The target was an archaeal DUF5611 domain-containing protein.

Target sequence: MRLYDFKRGHKKTLDDIASIMEELFGEVRSEEGRLIASYGALEKIEVWLEGSKMAVETTSKRVDNATAQDTLKRWNEFLFCVTGYTAKERKKKMSKT

Starting minibinder sequence: SNKELEKAIKGVLNFIRDSPEPMDIAFRLLERLLSEAAKSDKLFRKVVSKMKEVFKELSPSRKRRFKSVLRRVAKSSSPEVRRMIEEVIN

A model of the two together, with the target as the first chain:
Amino acid sequence: MRLYDFKRGHKKTLDDIASIMEELFGEVRSEEGRLIASYGALEKIEVWLEGSKMAVETTSKRVDNATAQDTLKRWNEFLFCVTGYTAKERKKKMSKT
Amino acid sequence: SNKELEKAIKGVLNFIRDSPEPMDIAFRLLERLLSEAAKSDKLFRKVVSKMKEVFKELSPSRKRRFKSVLRRVAKSSSPEVRRMIEEVIN
């Protein structure tokens, strides 16, 4: 499980996140406050809210190289669309513990 | 193509440097791309600088994973590719 902060002014409801997940990953279902999807090399993407943060749990499967590359690109796009932070900004924040 | 392979390697290296997850997908992909690139000393040389840059920025656990990938690639590689891998690992 990983927890992600939202950039100031970018806080999302679970419904907002579901819309972004549908756009990027396709079909999304909701089960007891958790959003569930799959895409490419990500066999399961599970997303929910814990306090003021987005919680994420994922599992993966083996796929071809093109599918893996696309999955990683779309994953970064998802995190950016939801949180407002780029990958570099998230890395920088996490190293300040 | 060799240009596409070089670009793909650099892209996944950026992901490993900058992203919190998923590292299993990223390192598995990196190993497959580097194994393909290792068939050409010339092509492998083109990505050495980026590998050095990224390796220096990794956490201890990601450094260990990267070393493991590189050692597996080295096992079936030319002496020149093995030397280049040693340059990255130090």

All structures and binding effects described here were computed, not measured.

## Variant 1: R17Y

With R17Y applied to the binder, predicted binding fell sharply. R17, in the binder's first helix, had sat near the like-charged target K88 and made a backbone hydrogen bond to target K91. Tyrosine lay against K91 and bonded through its backbone to target R2. The pose shifted: binder D18 gained a salt bridge to target R90, but binder F15 and S19 lost target N76, which may have cost more.

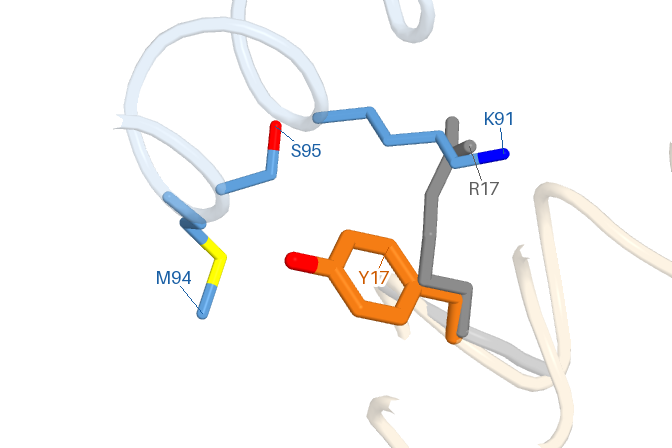
R17Y near target K91, M94 and S95, with the old binder overlaid on the new pose, the old side chain gray, the new one orange and target residues blue. Only one of the repeated predictions is pictured each time, with dashes for its possible hydrogen bonds; the text follows the consensus of the predictions, so the two can differ.

## Variant 2: E21Q

The modelled interaction of the E21Q variant lost strength against the starting design. In the loop after the binder's first helix, glutamine kept the glutamate's contacts with target R2 and W75 and its hydrogen bond to Y4, adding a backbone bond to W75. The contacts did not explain the loss, though negative charge beside R2 may have mattered.

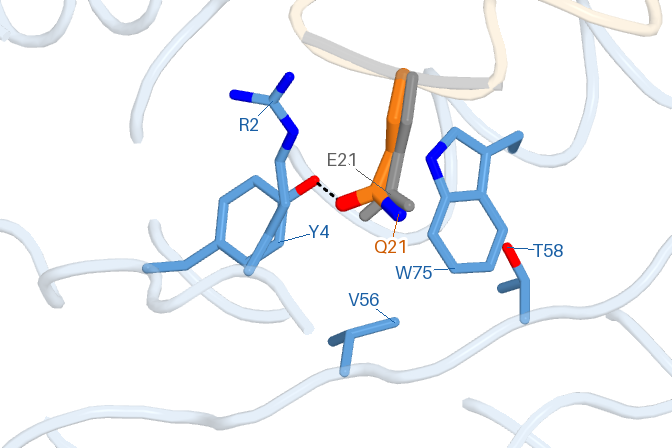
E21Q with target R2, Y4, T58 and W75.

## Variant 3: F15Y and I25V

Two edits were made together, F15Y and I25V, and the predicted outcome was a steep decline. Binder F15 had rested against target L72 and N76, while I25, in the second helix, had sat among target A41, L42, S60, A68 and L72. The variant could not be placed reliably on the target, so neither edit could be singled out.

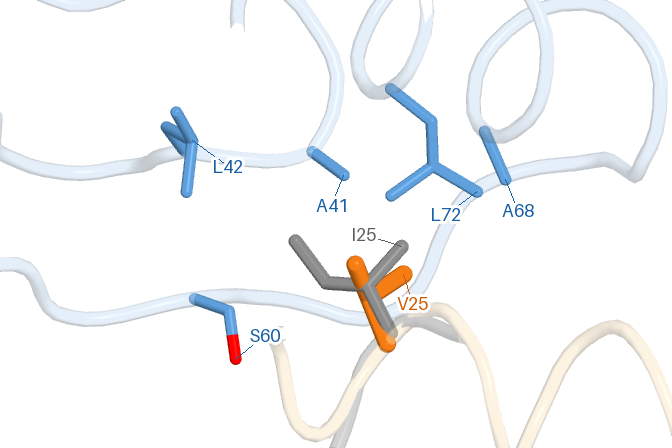
I25V with target A41, L42, S60, A68 and L72.

## Variant 4: R32Y

Variant R32Y was predicted to be strongly affinity-lowering. R32, in the binder's second helix, had hydrogen-bonded to target N65 and the backbone of V63. Tyrosine still leaned on N65 but made neither bond, suggesting that bulk could not replace polar pairing here.

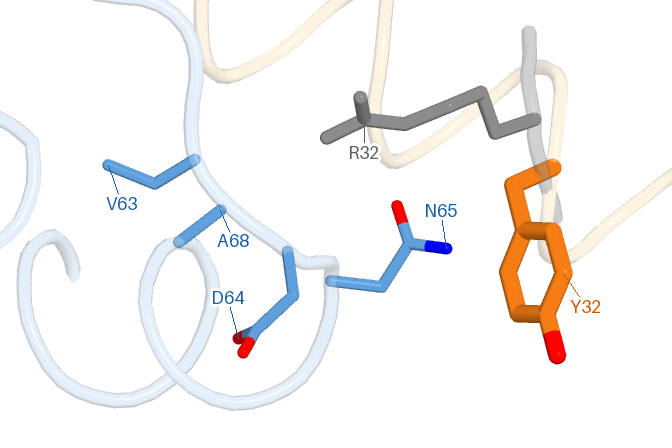
R32Y with target V63, D64 and N65.

## Variant 5: L29T

Judged against the starting design, the L29T variant's predicted hold was much looser. Leucine in the binder's second helix had spanned target N65, A68 and Q69. Threonine reached only A68, probably being too short and polar to cover this helical surface. Binder P20 also lost its packing against target R2.

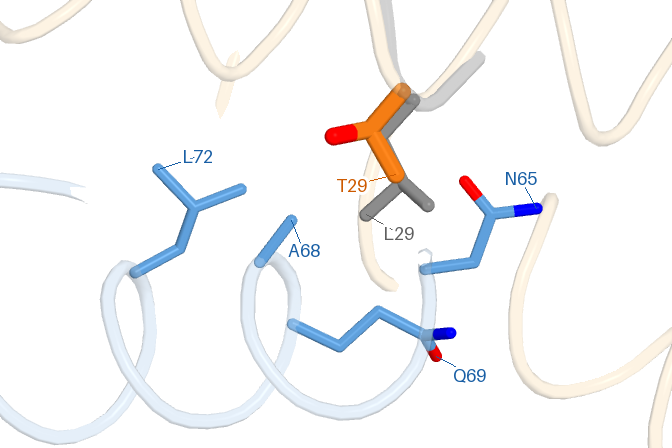
L29T with target N65, A68, Q69 and L72.

## Variant 6: S19N

Computed binding for the S19N variant showed a gain, making it the best design so far. Serine in the binder's loop had hydrogen-bonded to target N76. Asparagine kept that bond and added one to R90, plausibly because its longer amide could both donate and accept across the gap. Neighbouring binder P20 traded side-chain packing with target Y4 for M94.

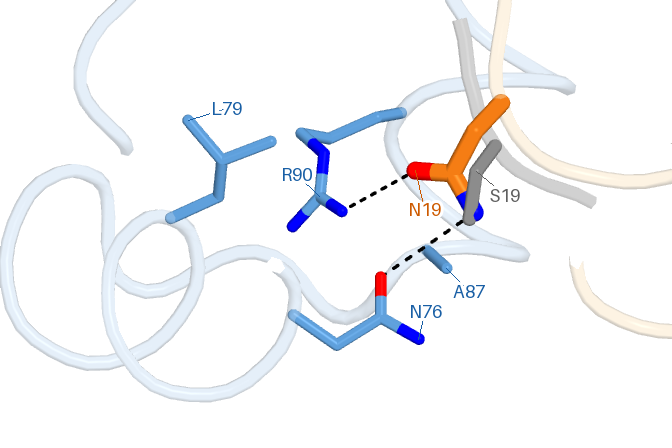
S19N with target N76, L79, A87 and R90.

## Variant 7: E21G

When E21G was applied to the S19N design, predicted binding went down. Glutamate had lain against target R2 and hydrogen-bonded to Y4, whereas glycine only grazed W75. Binder P20 regained Y4, but this apparently did not make up for the missing side chain.

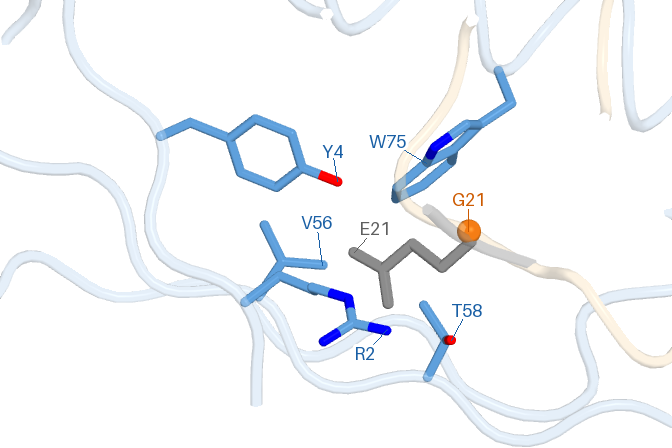
E21G with target R2, Y4 and W75.

## Variant 8: E21P

The modelled interaction of the E21P variant was far weaker than that of the best design so far. Proline still touched target R2, but the hydrogen bond to Y4 now came from the binder's backbone, and P20 again met Y4. Besides removing the charge, a third consecutive proline may have constrained the loop unfavourably.

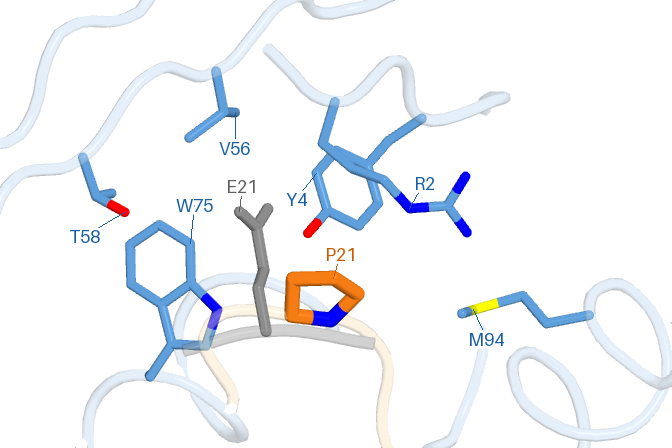
E21P with target R2, Y4, W75 and M94.

## Variant 9: I25V and K42R

The binder received I25V and K42R, and the predicted outcome was an improvement, so both were carried forward. Valine kept target A41, A68 and L72 while giving up L42 and S60, and binder E21 gained a backbone hydrogen bond to target W75. Binder position 42, in the third helix, had no lasting target contact before or after. Neither edit could be credited alone, but valine's acceptance here cast suspicion on F15Y in variant 3.

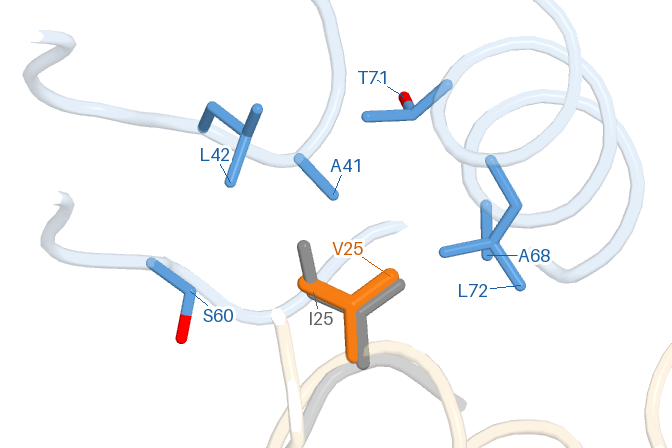
I25V with target A41, L42, S60, A68 and L72.

## Variant 10: E21G

Variant E21G, made on this updated design, was predicted to be affinity-lowering. Glycine retained the backbone bond to target W75 but lost the packing against R2 and W75 and the bond to Y4. Binder P20 picked up contacts with R2 and Y4, while D18 lost target K88 and A26 lost target L72. Backbone bonding again seemed a poor substitute for glutamate.

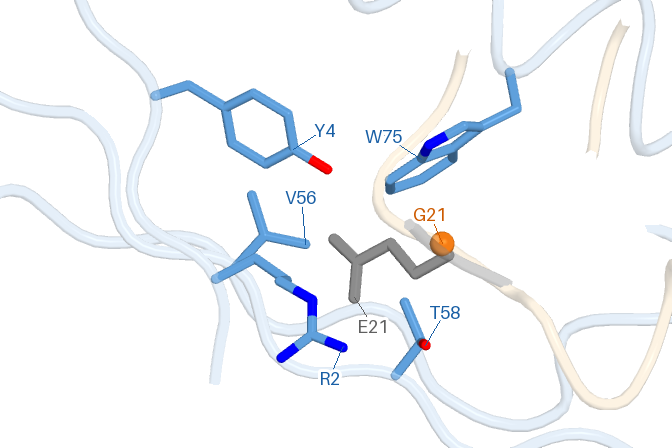
E21G with target R2, Y4, T58 and W75.

## Variant 11: V25A and A26S

Judged against the best design so far, the variant with V25A and A26S had a looser predicted hold. Binder V25 had nestled against target A41, A68 and L72, but alanine only brushed A41, S60 and L72. Serine at 26 kept its contact with L72, and binder D18 lost target K88. An underfilled hydrophobic patch or the new hydroxyl beside a leucine could have been responsible.

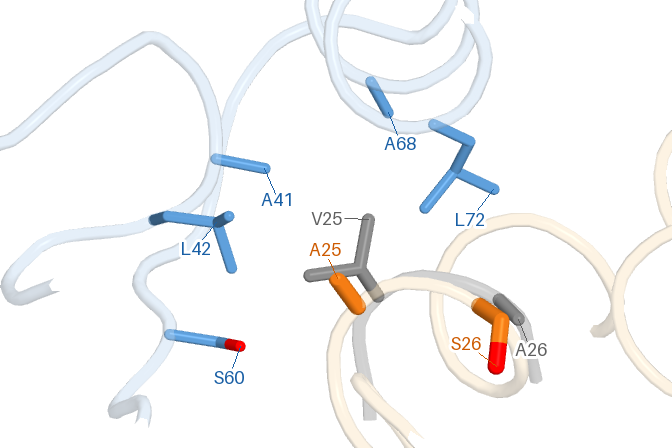
V25A and A26S with target A41, S60, A68 and L72.

## Variant 12: F15K

Computed binding for the F15K variant showed a large loss. The binder's phenylalanine had covered target L72, W75 and N76, whereas lysine reached only L72, and binder E21 lost its backbone bond to W75. A flexible, charged chain was probably a poor match for this largely nonpolar surface.

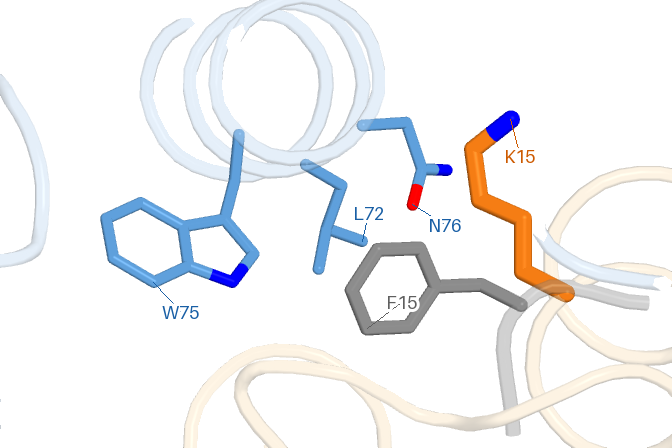
F15K with target L72, W75 and N76.

## Variant 13: L29T

With L29T applied to the best design so far, predicted binding went down. As before, threonine kept target A68 but let go of N65 and Q69. Seeing this in two backgrounds supported the idea that the position needed leucine's reach.

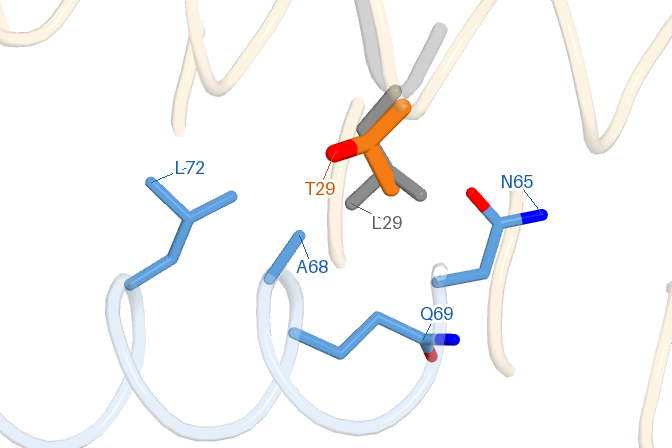
L29T with target N65, A68, Q69 and L72.

## Variant 14: P20E

The modelled interaction of the P20E variant gained strength, and it became the best design so far. Proline in the binder's loop had touched target R2 and M94. Glutamate gave up M94 but stayed against R2 and formed a salt bridge with it. That pairing probably outweighed binder A26 losing target L72 and the new like-charge approaches of binder R17 to target K91 and binder R62 to target R2.

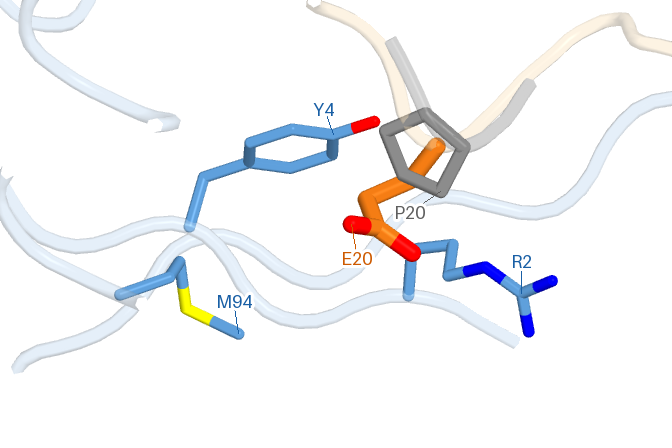
P20E with target R2, Y4 and M94.

## Variant 15: R32N

The edit R32N was made next; predicted binding was essentially unchanged, and it was not kept. Asparagine preserved the hydrogen bond to target N65 while losing the packing there and the bond to the V63 backbone. Set beside R32Y, this suggested that the N65 bond was the arginine's important contribution.

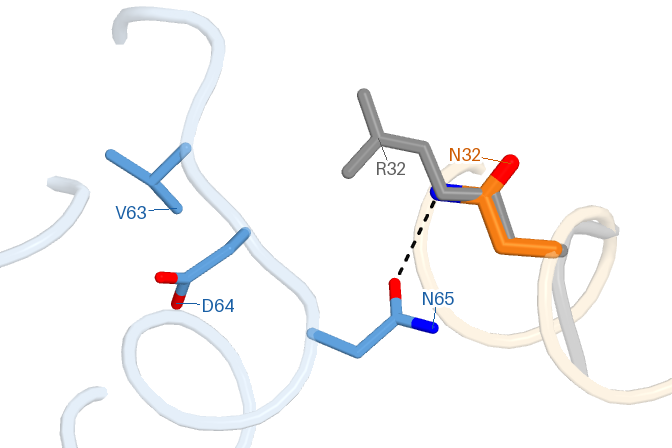
R32N with target V63, D64 and N65.

## Variant 16: M51S

Variant M51S was predicted to be roughly affinity-preserving and was not carried forward. Neither methionine nor serine at this position in the binder's third helix made a persistent contact with the target, consistent with the flat result.

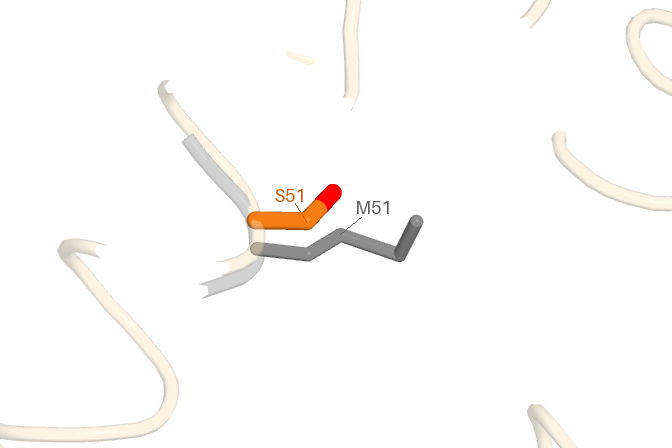
M51S, with no target residue close enough to be drawn.

## Variant 17: L33I

Judged against the best design so far, the L33I variant's predicted hold was neither firmer nor looser, and leucine stayed. Both side chains only skimmed target N65 from the binder's second helix, so moving the branch point probably altered little at the interface.

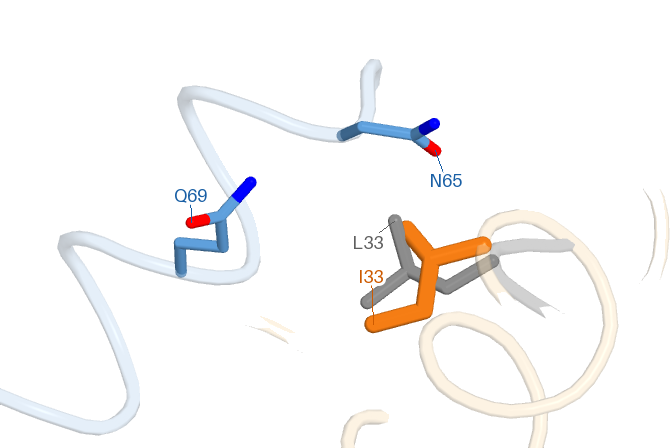
L33I with target N65 and Q69.

## Variant 18: R28I

Computed binding for the R28I variant was about level with the best design so far, which was retained. R28, in the binder's second helix, had lain against the similarly charged target R62. Isoleucine made no regular target contact, so relief from repulsion may have cancelled the lost packing.

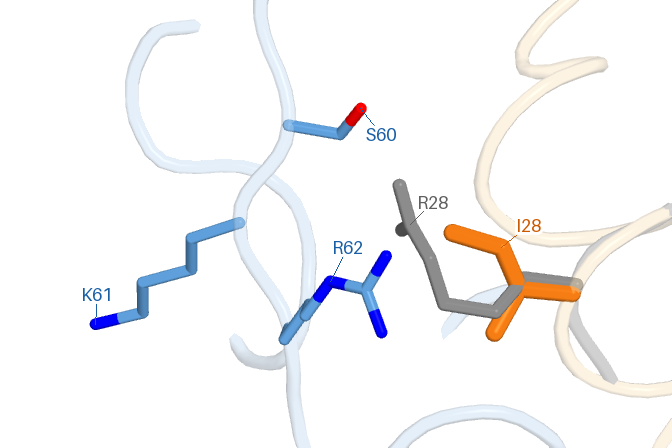
R28I with target S60, K61 and R62.

## Variant 19: N19R

When N19R was applied, predicted binding dropped sharply. Arginine kept the hydrogen bond to target N76 and pressed against N76 and A87, but it replaced the bond to R90 with a nearby positive charge. Binder F15 lost N76, and E21 lost its Y4 bond and W75 packing, although R28 gained a bond to target S60. Repulsion and extra bulk probably unsettled the loop.

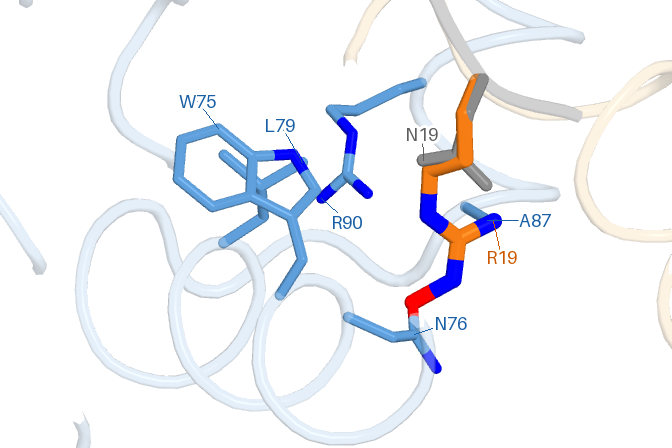
N19R with target N76, L79, A87 and R90.

## The resulting design

The best design overall was variant 14, carrying S19N, P20E, I25V and K42R. It was predicted to bind far better than the starting design, with a confidently modelled interface.

Final sequence: SNKELEKAIKGVLNFIRDNEEPMDVAFRLLERLLSEAAKSDRLFRKVVSKMKEVFKELSPSRKRRFKSVLRRVAKSSSPEVRRMIEEVIN

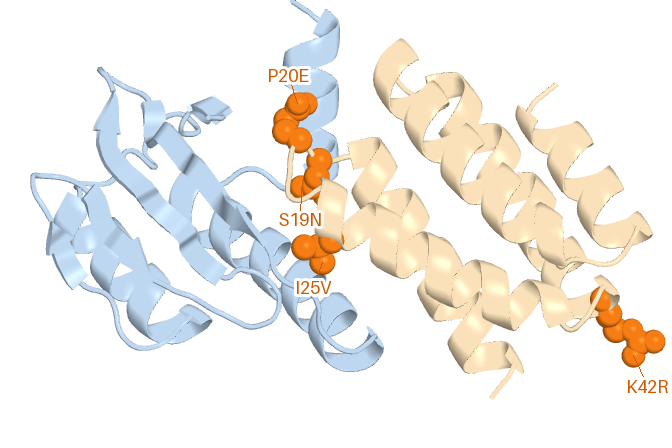
The final complex, with the target pale blue, the binder pale orange and side chains that differ from the start shown as orange spheres.

## What the target wants

The predictions favoured nonpolar cover along the target helix running from N65 to N76. Binder F15 and P22 lay against L72 and W75, valine or isoleucine at 25 met A41, A68 and L72, and L29 spanned N65, A68 and Q69. Lysine at 15 and threonine at 29 were disfavoured, as were the paired edits that included tyrosine at 15 or alanine at 25.

In the binder's loop, the predictions favoured a compact amide at 19 to bridge target N76 and R90, and glutamates at 20 and 21 beside target R2, the first forming a salt bridge and the second bonding to Y4 and T58. Arginine at 19 and glutamine, glycine or proline at 21 all lowered predicted binding.

At the edges, binder position 32 appeared to need a hydrogen bond to target N65, from arginine or asparagine, while arginine at 17 was preferred despite the target's nearby lysines. Positions 28, 33 and 51 tolerated the edits tried, but the predictions argued against tyrosine at either 17 or 32.